# Designing a minibinder for the phosphatase KdsC

The target is 3-deoxy-D-manno-octulosonate 8-phosphate phosphatase KdsC, from unclassified Elusimicrobiota.

Target sequence: MKKTIISKAKKVRLIATDVDGVLTDGSIIIRESGEEVKTWNVKDGLGLYLAKRSGDGIKFAWITGRKSRQVKERAKDMGIDILVQDCMKKRDAMETIIKKLKITPEEVIYIGDDLVDIPVFRYVGLSACPKDAPMEVKREATFIASCEGGKGILREVVELVLKSRGLWEKATRGYI

Starting binder: DDDDALDLAILLALIISSNDGDDGDNGSHATLYGDNEVEVTLSDGSEETYDLDDPEDRRRFRALRRRIARQ

Folding the sequences together gives this model.
């Protein structure tokens, strides 16, 4: 991991992410009834728990262009601070979130997987994409995560931030 | 206007998240839809929806926000 990425990760106060193709593998199962189903990775759940346990006060936001009850229920289950759905202007939402948190773009890492995320990448101080993201997205992200979409990327980013700030041992005390 | 509505919705989400500790108040959440609609799930499981382009809903939302901010 490059020293510049670690240096930027130390500043992070907000971890923000798209949902589909990042927290999920981008698949949507459509049942015969028309119901859409998403699959989630449990590693991201423990990642959130460890971040809270660290006591660092890191906030979490999900920003998605879709509207889904499953996303609402998952965000509630994980204790996500800010959920924005049906959002076509992701950069505008990000600007508002940053203003309300009284932070700067340099204090944000954003995780996205597709072209609609690039305007946010260009706005925030640190960005990541999954390993299976399109090449156009990979060129714009600060770094490419080791995970594919839906395989624990949020957990990977939490680990980076906690380790960069010297909080990993506190967060994992009693486990390791 | 539209920026004001989004600002209010995001502020409420942050206030609810700040008050949702590990002490058993784990049912309170807010979700923003687009620029103007907020859905709040309260700790008792009830759900309230506010259209922040509607003046009456903006008044109700501000009253809820002030109540939650004092917790």
């Amino acid at each position: 991991m490059k020293k510049t990425i670690i240096s930027k990760a130390k500043k992070v106060r907000l971890i923000a992410t798209d949902v589909d193709g990042v927290l999920t593998d981008g698949s949507i199962i459509i049942r015969e009834s028309g119901e859409e189903v998403k699959t989630w990775n449990v590693k991201d759940g423990l990642g959130l728990y460890l971040a809270k346990r660290s006591g660092d006060g890191i906030k979490f936001a999900w920003i998605t262009g879709r509207k889904s009850r499953q996303v609402k229920e998952r965000a509630k289950d994980m204790g996500i601070d800010i959920l924005v759905q049906d959002c076509m202007k992701k950069r505008d939402a990000m600007e508002t979130i940053i203003k309300k948190l009284k932070i700067t773009p340099e204090e944000v890492i954003y995780i996205g997987d597709d072209l609609v995320d690039i305007p946010v990448f260009r706005y925030v101080g640190l960005s990541a994409c999954p390993k299976d993201a399109p090449m156009e997205v990979k060129r714009e992200a600060t770094f490419i995560a080791s995970c594919e979409g839906g395989k624990g990327i949020l957990r990977e980013v939490v680990e980076l931030v906690l380790k960069s700030r010297g909080l990993w041992e506190k967060a994992t005390r009693g486990y390791i | 206007d539209d920026d004001d509505a989004l600002d209010l919705a995001i502020l409420l989400a942050l206030i609810i998240s700040s008050n949702d500790g590990d002490d058993g108040d784990n049912g309170s959440h807010a979700t923003l839809y687009g620029d103007n609609e907020v859905e709040v799930t309260l700790s008792d499981g009830s759900e309230e929806t506010y259209d922040l382009d509607d003046p009456e809903d903006r008044r109700r939302f501000r009253a809820l926000r002030r109540r939650i901010a004092r917790q």

Every structure here, and every gain, loss or tie, is computed rather than measured.

## Step 1: Position 33

Problem: What happens when Tyr33, on the binder's first strand, is mutated to Leu?

Solution: Predicted binding is reduced. Tyr33 rests against the target's Lys67 and Gln85, whereas the Leu variant cannot be placed reliably. A broad ring may suit these long side chains better.

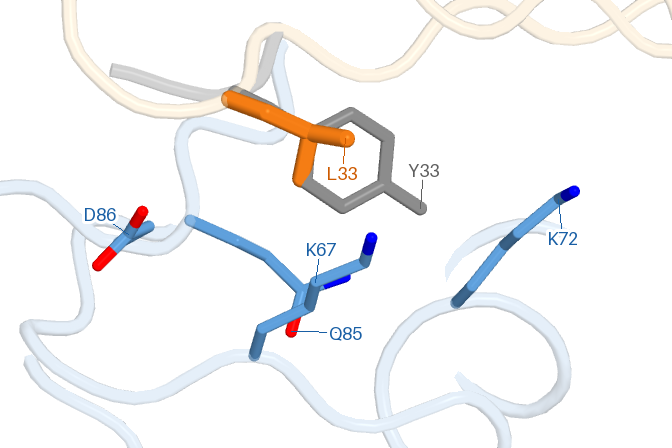
Tyr33 to Leu near the target's Lys67 and Gln85, with the old side chain gray, the new one orange and target residues blue. Dashes in these pictures mark polar contacts in a single prediction; a bond that most other predictions lack is treated as absent in the text.

## Step 2: Position 6

Problem: Does Leu6 to Ala, in the binder's first helix, matter?

Solution: The mutation is predicted to be neutral. Ala only grazes the target's Thr96, which Leu lies against, but small new contacts elsewhere may compensate. The starting design stays.

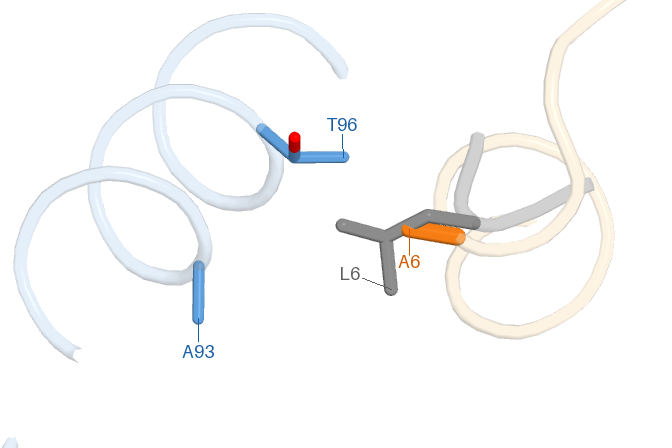
Leu6 to Ala beside the target's Ala93 and Thr96.

## Step 3: Positions 29 and 30

Problem: How does the first strand take His29 to Ser with Ala30 to Arg?

Solution: The pair brings a large predicted loss. Originally His29 touches the target's Lys76 and Ala30 skims its Leu83. The variant has no dependable binding mode, and either mutation could be responsible.

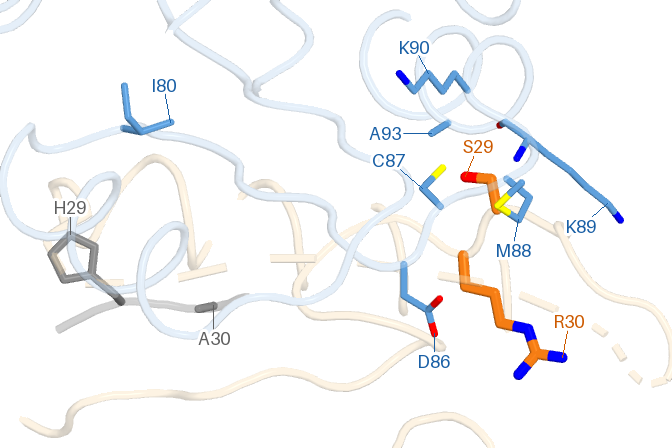
His29 to Ser and Ala30 to Arg, overlaid on the earlier pose, with target residues including Ile80, Asp86 and Lys89.

## Step 4: Position 14

Problem: What does Leu14 to Arg do in the first helix?

Solution: It scores far below the starting design, and its placement becomes uncertain. Leu14 nestles against the target's Ile82, Lys100 and Leu101. Arg would probably force a charge into this greasy patch, beside an already positive lysine.

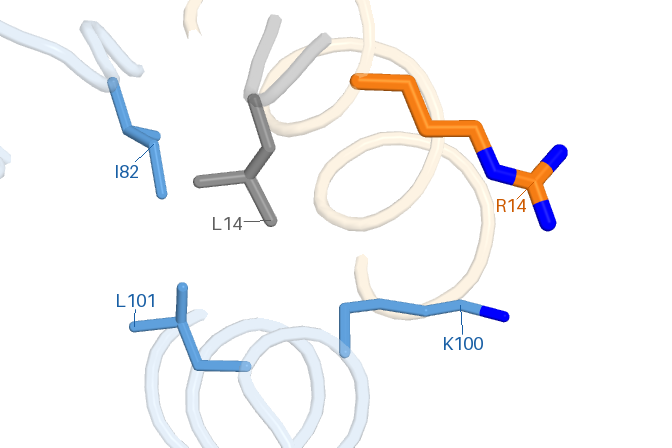
Leu14 to Arg, overlaid on the earlier pose, by the target's Ile82, Lys100 and Leu101.

## Step 5: Positions 7 and 29

Problem: What about Asp7 to Glu together with His29 to Phe?

Solution: Predicted binding is improved, and both carry forward. Glu7 keeps the salt bridge to the target's Lys99, loses the one to Lys100 and reaches Thr96. Phe29 extends the contact with the target's Lys76 to Ala75 and Leu83. More nonpolar burial is a plausible cause, though neither mutation is tested alone.

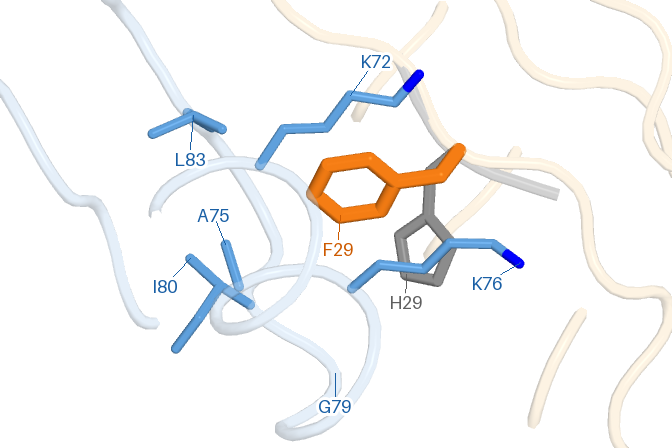
His29 to Phe among the target's Ala75, Lys76 and Leu83.

## Step 6: Position 11

Problem: How does Leu11 to Asp, in the first helix, fare?

Solution: This is a predicted gain, and Asp11 is kept. Leu merely leans on the target's Lys100, while Asp forms a salt bridge with it, giving that lysine an acidic partner again.

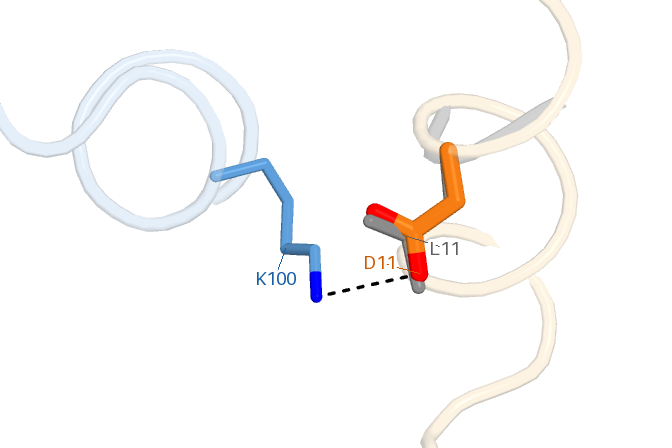
Leu11 to Asp next to the target's Lys100.

## Step 7: Position 33

Problem: What is the effect of Tyr33 to His?

Solution: It is expected to reduce affinity. His still meets the target's Lys67 and Gln85, so the local contacts do not explain the drop. Elsewhere, the binder's Thr41 loses its hydrogen bond to the target's Lys72. Tyr stays.

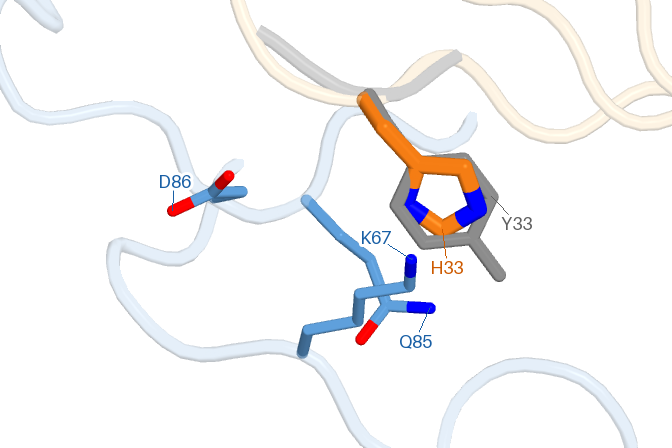
Tyr33 to His by the target's Lys67, Gln85 and Asp86.

## Step 8: Position 6

Problem: How does Leu6 to Met compare?

Solution: It scores above the best design so far and is adopted. Both residues touch the target's Ala93 and Thr96 in this background, leaving the reason unclear. Flexible Met may simply settle better against that helix.

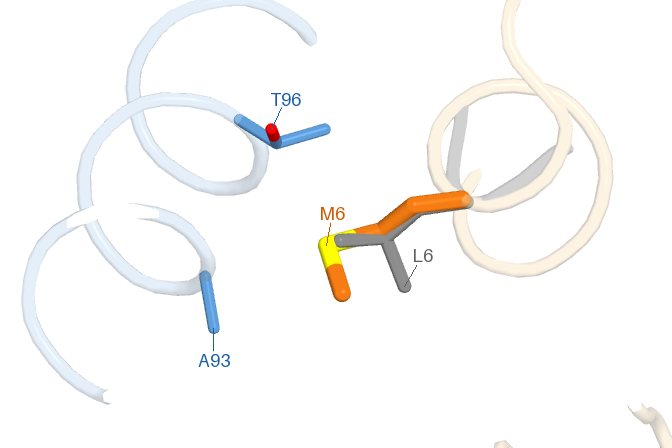
Leu6 to Met against the target's Ala93 and Thr96.

## Step 9: Position 31

Problem: What follows from Thr31 to Gln on the first strand?

Solution: The mutation is predicted to be deleterious, so Thr stays. Gln retains the contact with the target's Leu83, reaches Lys72 and hydrogen-bonds to Gln85. Those additions do not account for the loss, and show that more contacts need not mean a better design.

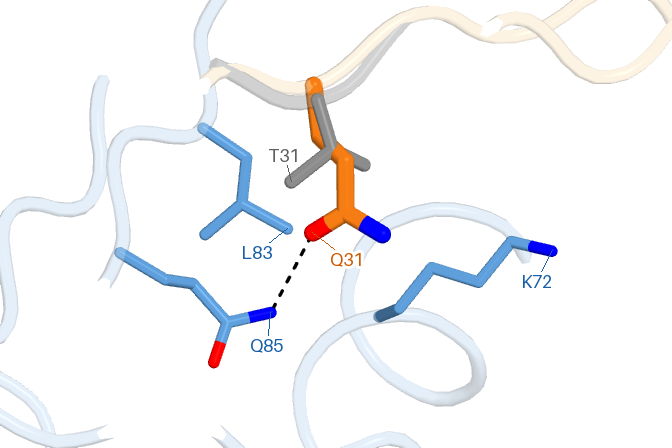
Thr31 to Gln near the target's Lys72, Leu83 and Gln85.

## Step 10: Position 39

Problem: What if the binder's second strand takes Glu39 to Tyr?

Solution: The result is a predicted loss. Glu39 forms a salt bridge with the target's Lys72, whereas Tyr only brushes Lys67. Giving up the charge pair is the likely cost.

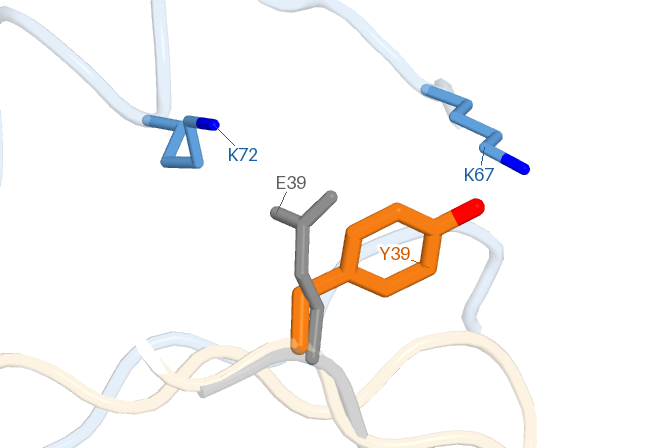
Glu39 to Tyr with the target's Lys67 and Lys72.

## Step 11: Positions 13, 29 and 30

Problem: How do Ala13 to Met, Phe29 to Glu and Ala30 to Phe work together?

Solution: Predicted binding is sharply reduced. Met13 makes firmer contact with the target's Ile82, and Phe30, like Ala, hardly reaches Leu83. Glu29 keeps the target's Lys76 but gives up Lys72, Ala75 and Leu83. Losing the ring is a reasonable suspect, though it is not isolated.

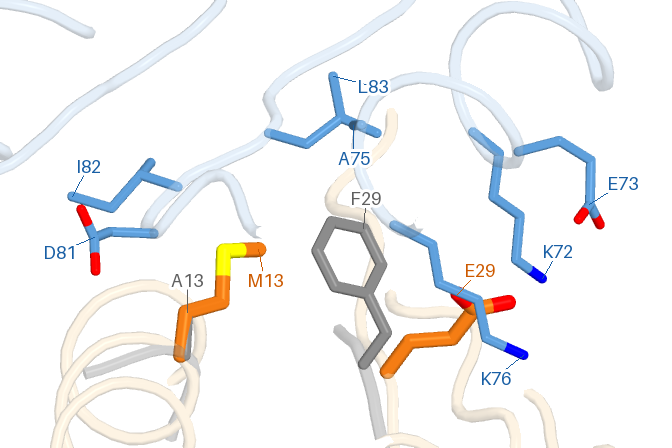
Phe29 to Glu and Ala13 to Met near the target's Lys76, Ile82 and Leu83.

## Step 12: Positions 6 and 27

Problem: What comes of Met6 to Trp with Gly27 to Ala, in a binder loop?

Solution: The pair scores below the best design so far. Trp6 keeps the target's Ala93 but trades Thr96 for Val84, and Ala27 loses glycine's faint contact with Lys76. The bulky ring or a stiffer loop could be at fault.

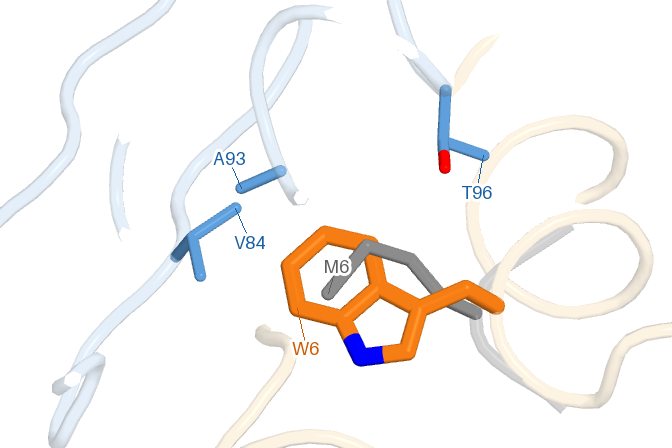
Met6 to Trp by the target's Val84, Ala93 and Thr96.

## Step 13: Positions 13, 31 and 32

Problem: How does the binder respond to Ala13 to Met, Thr31 to Gln and Leu32 to Phe?

Solution: The trio is expected to enhance affinity, and all three carry forward. Met13 rests on the target's Ile82, and Gln31 again adds Lys72 and a hydrogen bond to Gln85. Phe32 preserves the backbone hydrogen bonds to the target's Leu83 and Gln85 but leaves Val84, which the binder's Met6 now reaches along with Ile97. Since Gln31 alone is a predicted loss, its partners evidently matter, perhaps through this repacking.

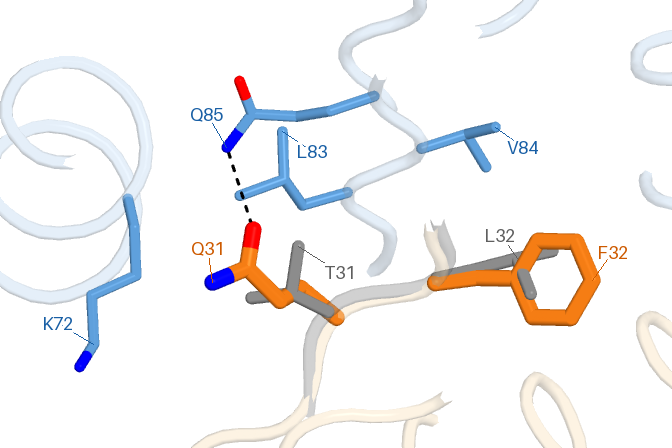
Leu32 to Phe and Thr31 to Gln along the target's Leu83, Val84 and Gln85.

## Step 14: Position 10

Problem: Does Ile10 to Val, in the first helix, make a difference?

Solution: Predicted binding is unchanged. Ile touches the target's Ile82, Thr96, Ile97 and Lys100, while Val keeps only Lys100. The binder's Leu14 regains contact with that lysine, but this hardly explains the tie. Ile stays.

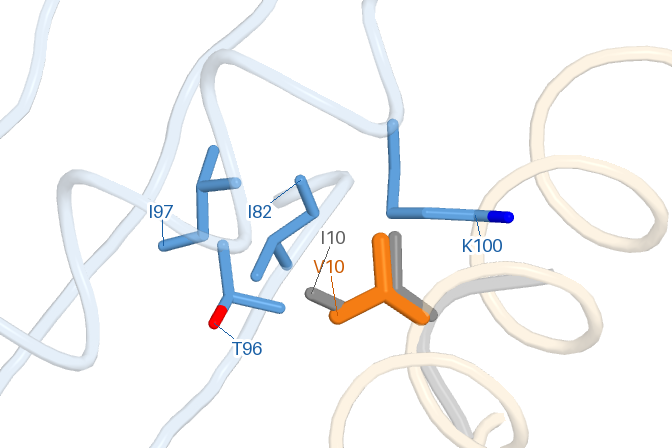
Ile10 to Val among the target's Ile82, Thr96, Ile97 and Lys100.

## Step 15: Positions 31, 32 and 36

Problem: What happens with Gln31 to Thr, Phe32 to Leu and Asn36 to Gly?

Solution: Together they are predicted to be deleterious. Thr31 loses the hydrogen bond to the target's Gln85, and Leu32 reclaims Val84 as the binder's Met6 loses both Val84 and Ile97. This fits the repacking idea. However, Gly36 may also contribute, even though neither it nor Asn makes a lasting target contact.

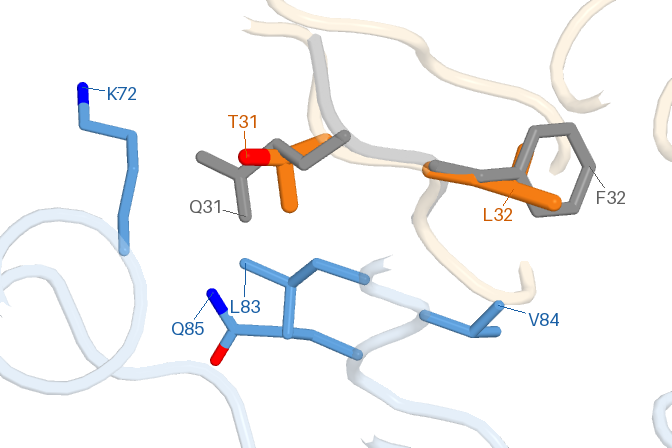
Phe32 to Leu and Gln31 to Thr near the target's Lys72, Val84 and Gln85.

## What this target wants

The best design overall comes from step 13, and its predicted binding is far above the starting design's.

Final binder: DDDDAMELAIDLMLIISSNDGDDGDNGSFAQFYGDNEVEVTLSDGSEETYDLDDPEDRRRFRALRRRIARQ

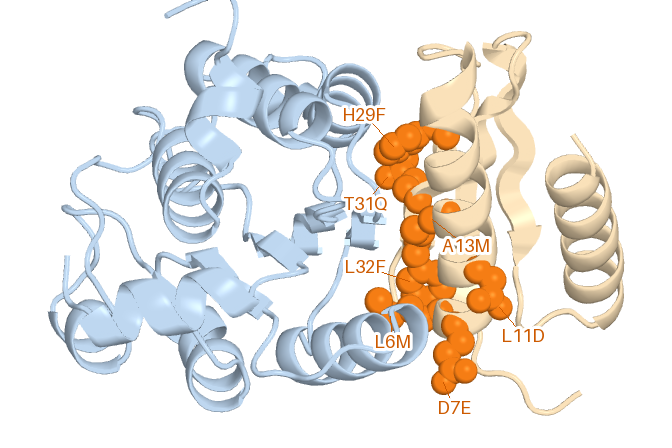
The final complex, with the target pale blue, the binder pale orange and mutated side chains as orange spheres.

The predictions favor a binder strand that pairs with the target's Leu83 to Asp86 through the backbone of Phe32 and Gly34. On that strand, they favor Phe29 over the target's Ala75 and Leu83, and Tyr33 against its Lys67 and Gln85. Gln31 is favored only in company with Met13 and Phe32.

On the binder's helix, they favor nonpolar Met6, Ile10, Met13 and Leu14 covering the target's Ile82, Val84, Thr96, Ile97 and Leu101, with Val tolerated at position 10. Acids suit the surrounding target lysines: Glu7 for Lys99, Asp11 for Lys100, and Glu39 and Glu47 for Lys72.

The predictions argue against Arg at binder position 14, Leu or His at 33, and Tyr in place of the acid at 39. Ser or Glu at 29, Arg or Phe at 30 and Trp at 6 also warrant caution, though each appears only alongside other mutations.